# Editing a nanobody against 4a-hydroxytetrahydrobiopterin dehydratase

The target is 4a-hydroxytetrahydrobiopterin dehydratase from Streptomycetaceae: MRDRPLDEDAVTQALTTLPGWSRTGDALTAEYRGDRARAVELYASIAALEDSADHHATVEITYNRVGFTLSTHDSGDRITWRDTDLAHRLGETCAAHGFTPRPPARGGTL

The starting nanobody, numbered sequentially along its chain: QVQLVESGGGLVQVGGSLRLSCVVSGSISDILAMGWYRQAPGKRREMVADIGRYGTASYAGSVKGRFTISRDNAKKTSYLQMNNVKPEDTGVYYCRLYSGDSYWGQGTQVTVSS

Structure prediction before any mutation:
């Protein structure tokens, strides 16, 4: 295992600097929203970023929403520095294309 | 080529302080995290502290509250501030670079004496 999994305290600390991101099981997740017309260029930038980092999120694109799920397969699908670092860079890339993070939906408060 | 050069090791009295530095040189553009490991004679190399690009730090339990890791991204440098050192902190301290692969420095000796 090449990358060391982060302990709970480190993940909690990392999330304090990652607005819109949360822990879902053993992954980091977020959803960004912006202008549908810019979604394609955003994904092109994301793909280039992920390829250069040699680390890839699961990316879901629905109209004007872009969702991310991050974990490190080499570490047993755990959260590593690769995940927290890429989450920051994805957020910066989204912001550069006018996409902003959305908080998770709450069941009873639609 | 990527090179990691540690400095700041040496002899320090129990309860004293020491600051280690690790400078990264060469063609590397994507430093994900930087860390410090140590190895005492007859023991395996163990993690001491590491820090991500955006300032999140993680520490071994034995050094929490006594050691502080920091980094200067512009200088490609990490620092390990060692306070209130104990004899158990004696060992060779290695800088580690996380960038897809791991890169290691040659190590710097820290010896805690009473």
């Amino acid at each position: 295992m090449r990358d060391r999994p982060l302990d709970e305290d480190a993940v909690t600390q990392a999330l304090t600097t990652l607005p819109g991101w949360s822990r879902t099981g053993d992954a980091l997740t977020a959803e960004y929203r912006g202008d549908r017309a810019r979604a394609v260029e955003l994904y092109a930038s994301i793909a280039a970023l992920e390829d250069s980092a040699d680390h890839h999120a699961t990316v879901e694109i629905t109209y004007n929403r872009v969702g991310f799920t991050l974990s490190t397969h080499d570490s047993g699908d755990r959260i590593t520095w690769r995940d927290t670092d890429l989450a920051h860079r994805l957020g910066e890339t989204c912001a550069a294309h006018g996409f902003t993070p959305r908080p998770p939906a709450r069941g009873g408060t639609l | 080529q990527v090179q990691l050069v540690e400095s700041g090791g040496g002899l320090v009295q129990v309860g004293g302080s020491l600051r280690l530095s690790c400078v990264v040189s060469g063609s590397i553009s994507d430093i994900l995290a930087m860390g410090w490991y140590r190895q005492a004679p007859g023991k395996r190399r163990e993690m001491v502290a590491d820090i991500g690009r955006y300032g999140t730090a993680s520490y071994a339990g034995s050094v929490k509250g006594r050691f502080t890791i920091s980094r200067d991204n512009a200088k490609k440098t990490s620092y390990l501030q060692m306070n209130n050192v104990k004899p158990e902190d004696t060992g060779v301290y290695y800088c580690r670079l996380y960038s897809g692969d791991s890169y290691w420095g040659q190590g710097t000796q820290v010896t805690v004496s009473s």

All structures and all effects on binding are computed rather than measured.

## Round 1: G52->L

The binder edit G52->L, in CDR2, sharply decreases predicted affinity. The glycine just grazes target W81, and the leucine variant cannot be placed reliably on the target. There may be no room here for a bulky side chain.

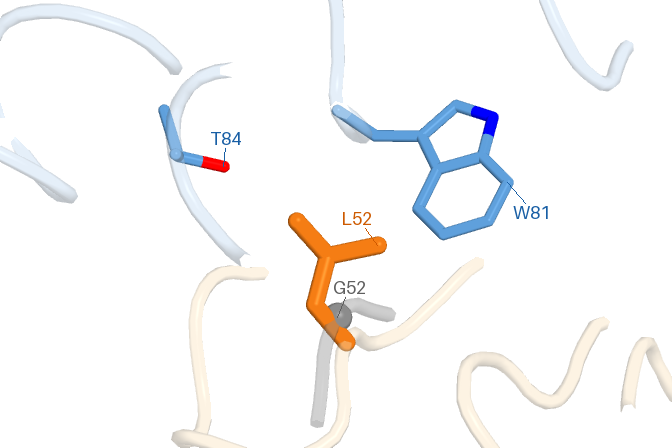
G52->L near target W81 and T84, with the old residue gray, the new one orange and target residues blue. The close-ups each come from a single predicted structure, whose polar contacts are dashed; the text goes by what most predictions agree on, which may be fewer bonds.

## Round 2: R53->Y + G100->S

Together, R53->Y + G100->S are inferior to the starting design by the score. Binder R53 forms a salt bridge with target D85, while the backbone of G100, in CDR3, hydrogen-bonds to target R82. The variant's placement is uncertain. Tyrosine cannot supply the salt bridge, but either edit could be responsible.

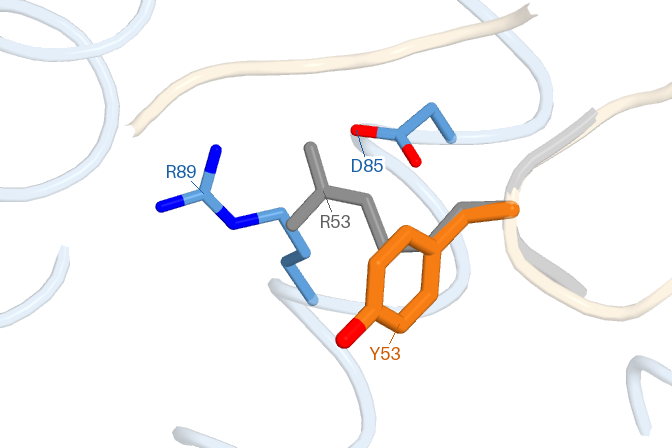
R53->Y, overlaid on the earlier pose, near target D85 and R89.

## Round 3: A57->T

With A57->T, predicted affinity increases. This CDR2 position keeps its backbone hydrogen bond to target Q13 and adds a second bond to the same residue. Threonine's hydroxyl suits a glutamine partner, which plausibly explains the gain. The edit is carried forward.

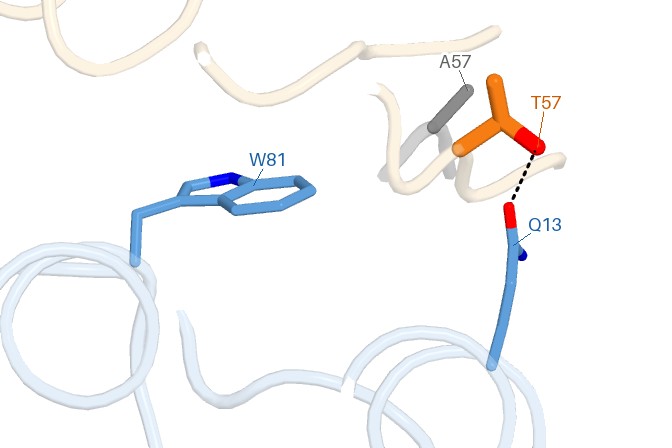
A57->T beside target Q13 and W81.

## Round 4: R53->K

R53->K is far inferior by the score to the best design so far. The arginine pairs with target D85 despite the like charge of target R89 nearby. Lysine keeps the charge but yields no dependable complex, suggesting that arginine's reach or its broad hydrogen-bonding group matters too.

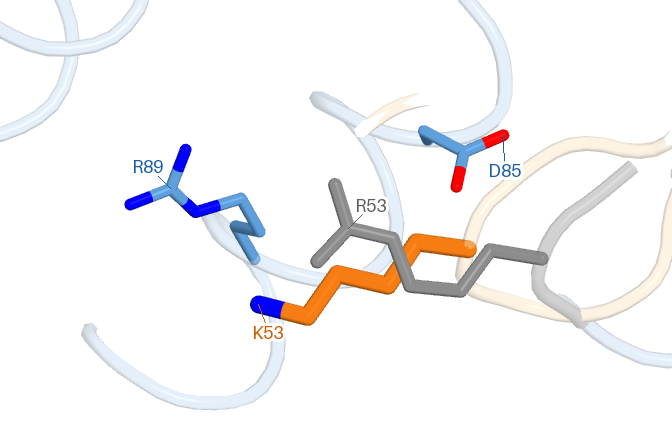
R53->K beside target D85 and R89.

## Round 5: Y54->W

Predicted affinity decreases with Y54->W in CDR2. Both aromatic side chains rest against target D85 and H88, so the contacts do not explain the loss. The larger ring finds no new packing partner, and tyrosine stays.

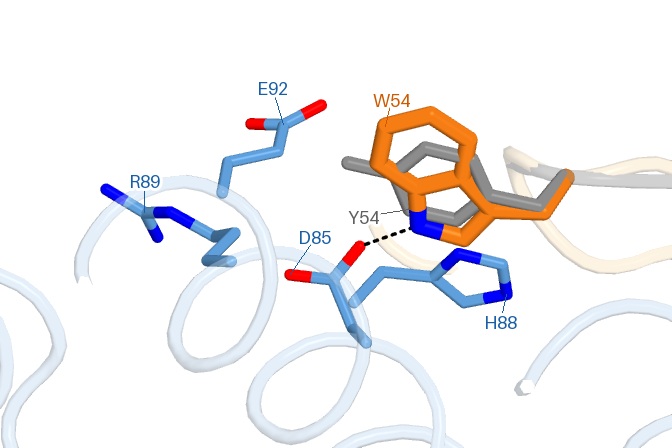
Y54->W among target D85, H88, R89 and E92.

## Round 6: I51->F + T57->K

The CDR2 pair I51->F + T57->K greatly decreases predicted affinity. Binder position 51 only brushes target W81, before and after. Lysine at 57 retains the backbone hydrogen bond to target Q13 but loses threonine's additional one. That loss may contribute, as may phenylalanine's bulk within the nanobody.

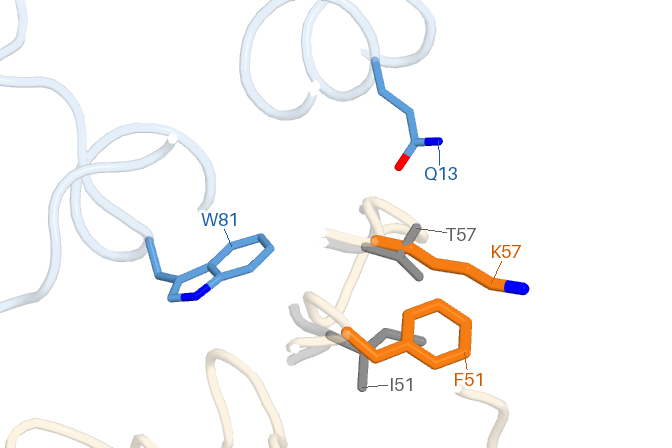
I51->F + T57->K with target Q13 and W81.

## Round 7: I51->L

By the score, I51->L is inferior to the best design so far. Either isomer makes only marginal contact with target W81, so the interface offers no explanation. Isoleucine's shape may better support the base of CDR2.

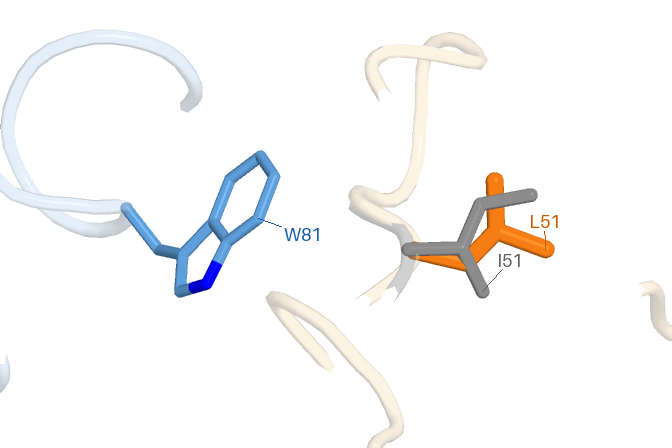
I51->L near target W81.

## Round 8: R53->Y + Y54->F

A large decrease in predicted affinity follows R53->Y + Y54->F. The original residues provide a salt bridge to target D85 and packing against target D85 and H88; the variant has no clear binding position. Phenylalanine preserves the ring, so the lost arginine is the likelier cause, although the missing hydroxyl at 54 is not tested alone.

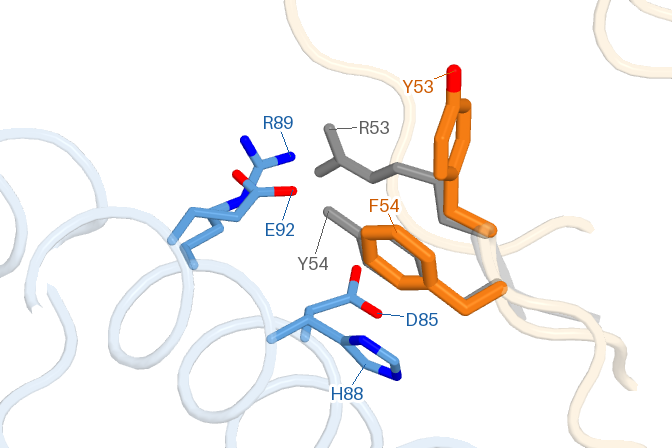
R53->Y + Y54->F with target D85, H88, R89 and E92.

## Round 9: Y54->N

Y54->N proves far inferior by the score. Tyrosine lays a broad surface against target D85 and H88, whereas the small, polar asparagine gives no trustworthy complex. Taken with the milder loss for tryptophan, this suggests that the site prefers a ring of about tyrosine's size.

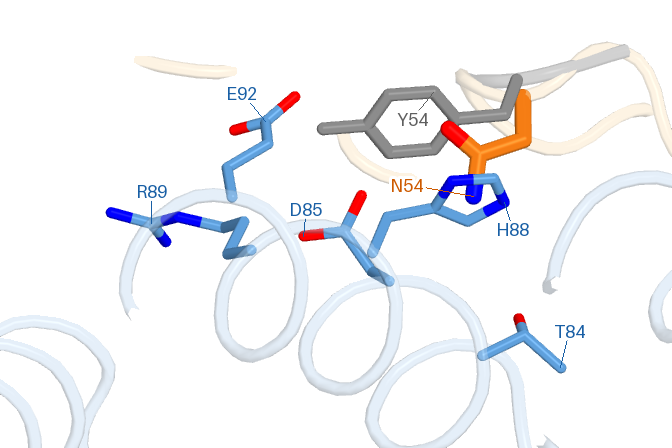
Y54->N, overlaid on the earlier pose, near target D85, H88 and their neighbors.

## Round 10: G52->R + Y98->Q

Predicted affinity decreases steeply with G52->R + Y98->Q. Beforehand, binder G52 skims target W81 and binder Y98, in CDR3, leans against it; afterward, the contacts are uncertain. Crowding at 52 would fit the leucine result, but the glutamine's share is unknown.

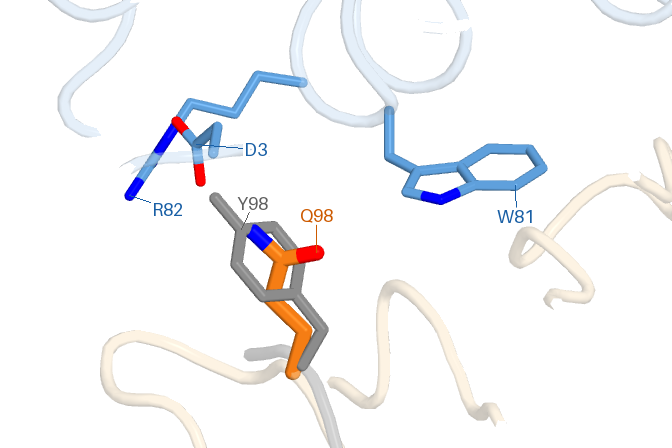
Y98->Q, overlaid on the earlier pose, near target D3, W81 and R82.

## Round 11: S58->G

The CDR2 edit S58->G is inferior by the score. Serine lightly touches target R4, D7 and A10, while glycine reaches only R4. Losing these small contacts, or making the backbone more flexible, could account for the cost.

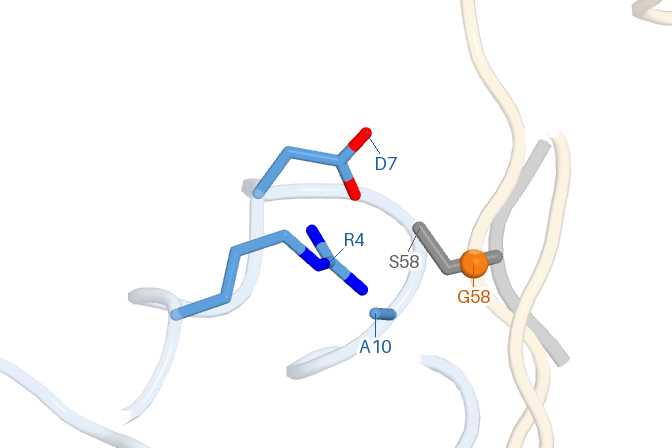
S58->G near target R4, D7 and A10.

## Round 12: Y54->R + Y98->V

Combining Y54->R + Y98->V strongly decreases predicted affinity. The binder gives up one ring against target D85 and H88 and another against target W81, and no convincing arrangement emerges. Given the asparagine result, losing the ring at 54 might suffice, so valine cannot be judged separately.

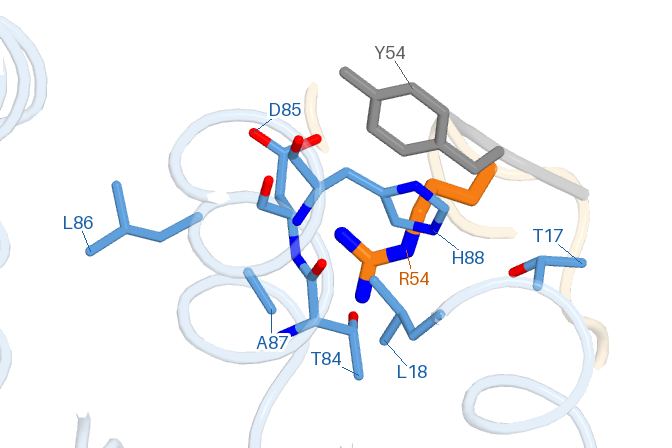
Y54->R, overlaid on the earlier pose, among target residues including T17, D85 and H88.

## Round 13: G55->Y + Y98->R

The variant G55->Y + Y98->R is far inferior by the score. Binder G55, in CDR2, sits at the edge of contact with target Q13, and binder Y98 lies against target W81. The variant cannot be positioned with confidence. Tyrosine may strain the CDR2 turn, or arginine may be unwelcome near target R82.

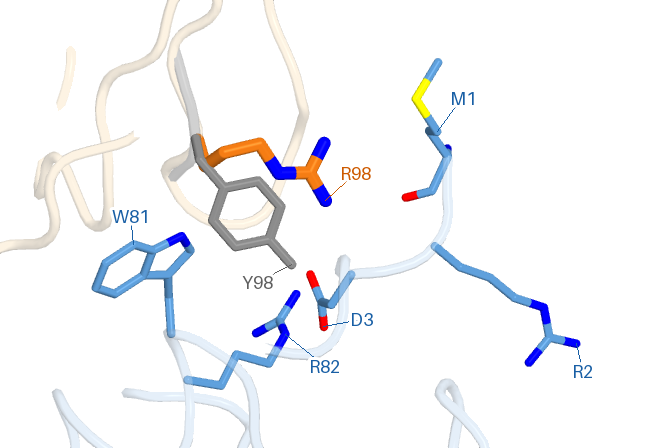
Y98->R, overlaid on the earlier pose, near target M1, R2, D3, W81 and R82.

## Round 14: L32->I

The CDR1 edit L32->I is superior by the score. In the best design so far, leucine lies against target R82 and D85; isoleucine instead meets target W81 and D85. Branching closer to the backbone may fit this nonpolar side chain more snugly against the tryptophan. I32 is carried forward alongside T57.

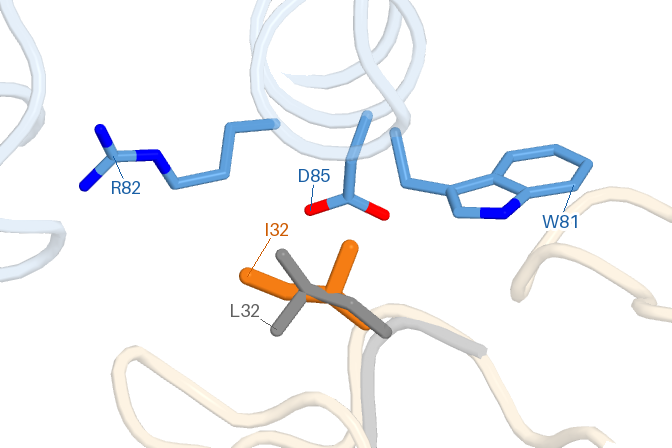
L32->I beside target W81, R82 and D85.

## Round 15: D50->Y + S58->W

With D50->Y + S58->W, predicted affinity decreases greatly. Binder D50 forms a salt bridge with target R4 and both hydrogen-bonds to and presses against target W81. Binder S58 lightly contacts target R4, D7, A10 and W81. The variant has no reliable placement, perhaps because the salt bridge is gone or because two large rings crowd this region.

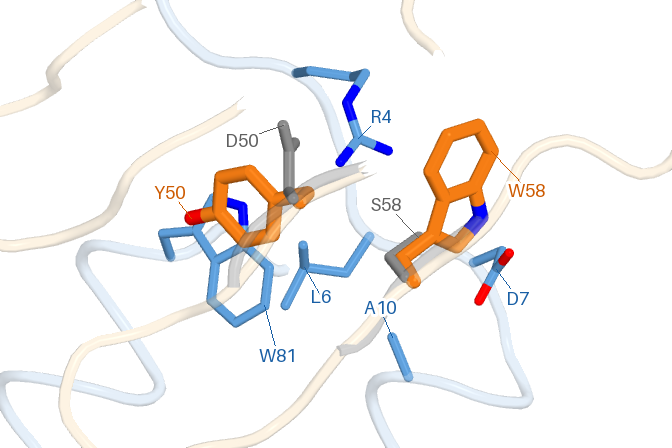
D50->Y + S58->W, overlaid on the earlier pose, near target R4, L6, D7, A10 and W81.

## Round 16: Y98->I + G100->R

The CDR3 pair Y98->I + G100->R increases predicted affinity. Tyrosine's packing against target W81 gives way to light isoleucine contacts with target D3, W81 and R82. Binder G100, whose backbone by now hydrogen-bonds to target R2, becomes an arginine resting against target D54. The unedited binder S99 also gains a backbone hydrogen bond to target R82.

The loop may be settling into a better fit, helped by a positive charge near an acidic residue, although no salt bridge is modelled there. Neither edit can be credited alone, and both are kept.

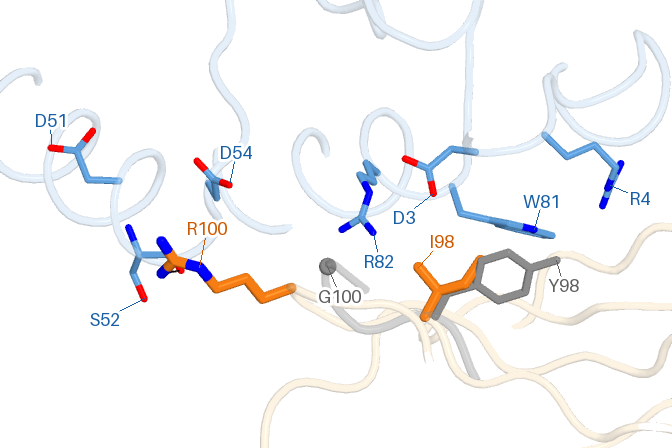
Y98->I + G100->R among target residues including D3, D54, W81 and R82.

## L32->I + A57->T + Y98->I + G100->R

The overall best design carries these four edits and is far superior to the start by the score, with a confidently predicted interface.

Its sequence: QVQLVESGGGLVQVGGSLRLSCVVSGSISDIIAMGWYRQAPGKRREMVADIGRYGTTSYAGSVKGRFTISRDNAKKTSYLQMNNVKPEDTGVYYCRLISRDSYWGQGTQVTVSS

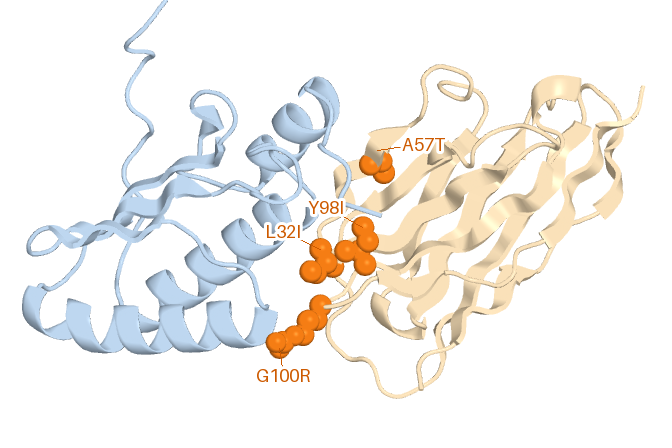
The final complex, with the target pale blue, the binder pale orange and the side chains that differ from the start as orange spheres.

The predictions favor a binder that surrounds target W81 with compact side chains, here I32, A33, D50 and T56. Around this center, they favor complementary charges: binder D50 with target R4, binder R53 with target D85, binder K64 with target D9, and binder D30 with target R89. Binder M47 adds packing against target R4. Of these binder residues, D30, A33, M47, T56 and K64 are never edited, so their roles rest on modelled contacts alone.

Among the binder residues tried, the predictions prefer isoleucine at 32 and 51, arginine at 53, tyrosine at 54 and serine at 58. Threonine is preferred at 57, although the final model shows only its backbone hydrogen bond to target Q13. In CDR3, I98 and R100 are favored as a pair.

The predictions argue against bulk at binder position 52, removal of the ring at 54 and replacement of R53, even by lysine. They also disfavor large aromatic residues at 50 and 58 together.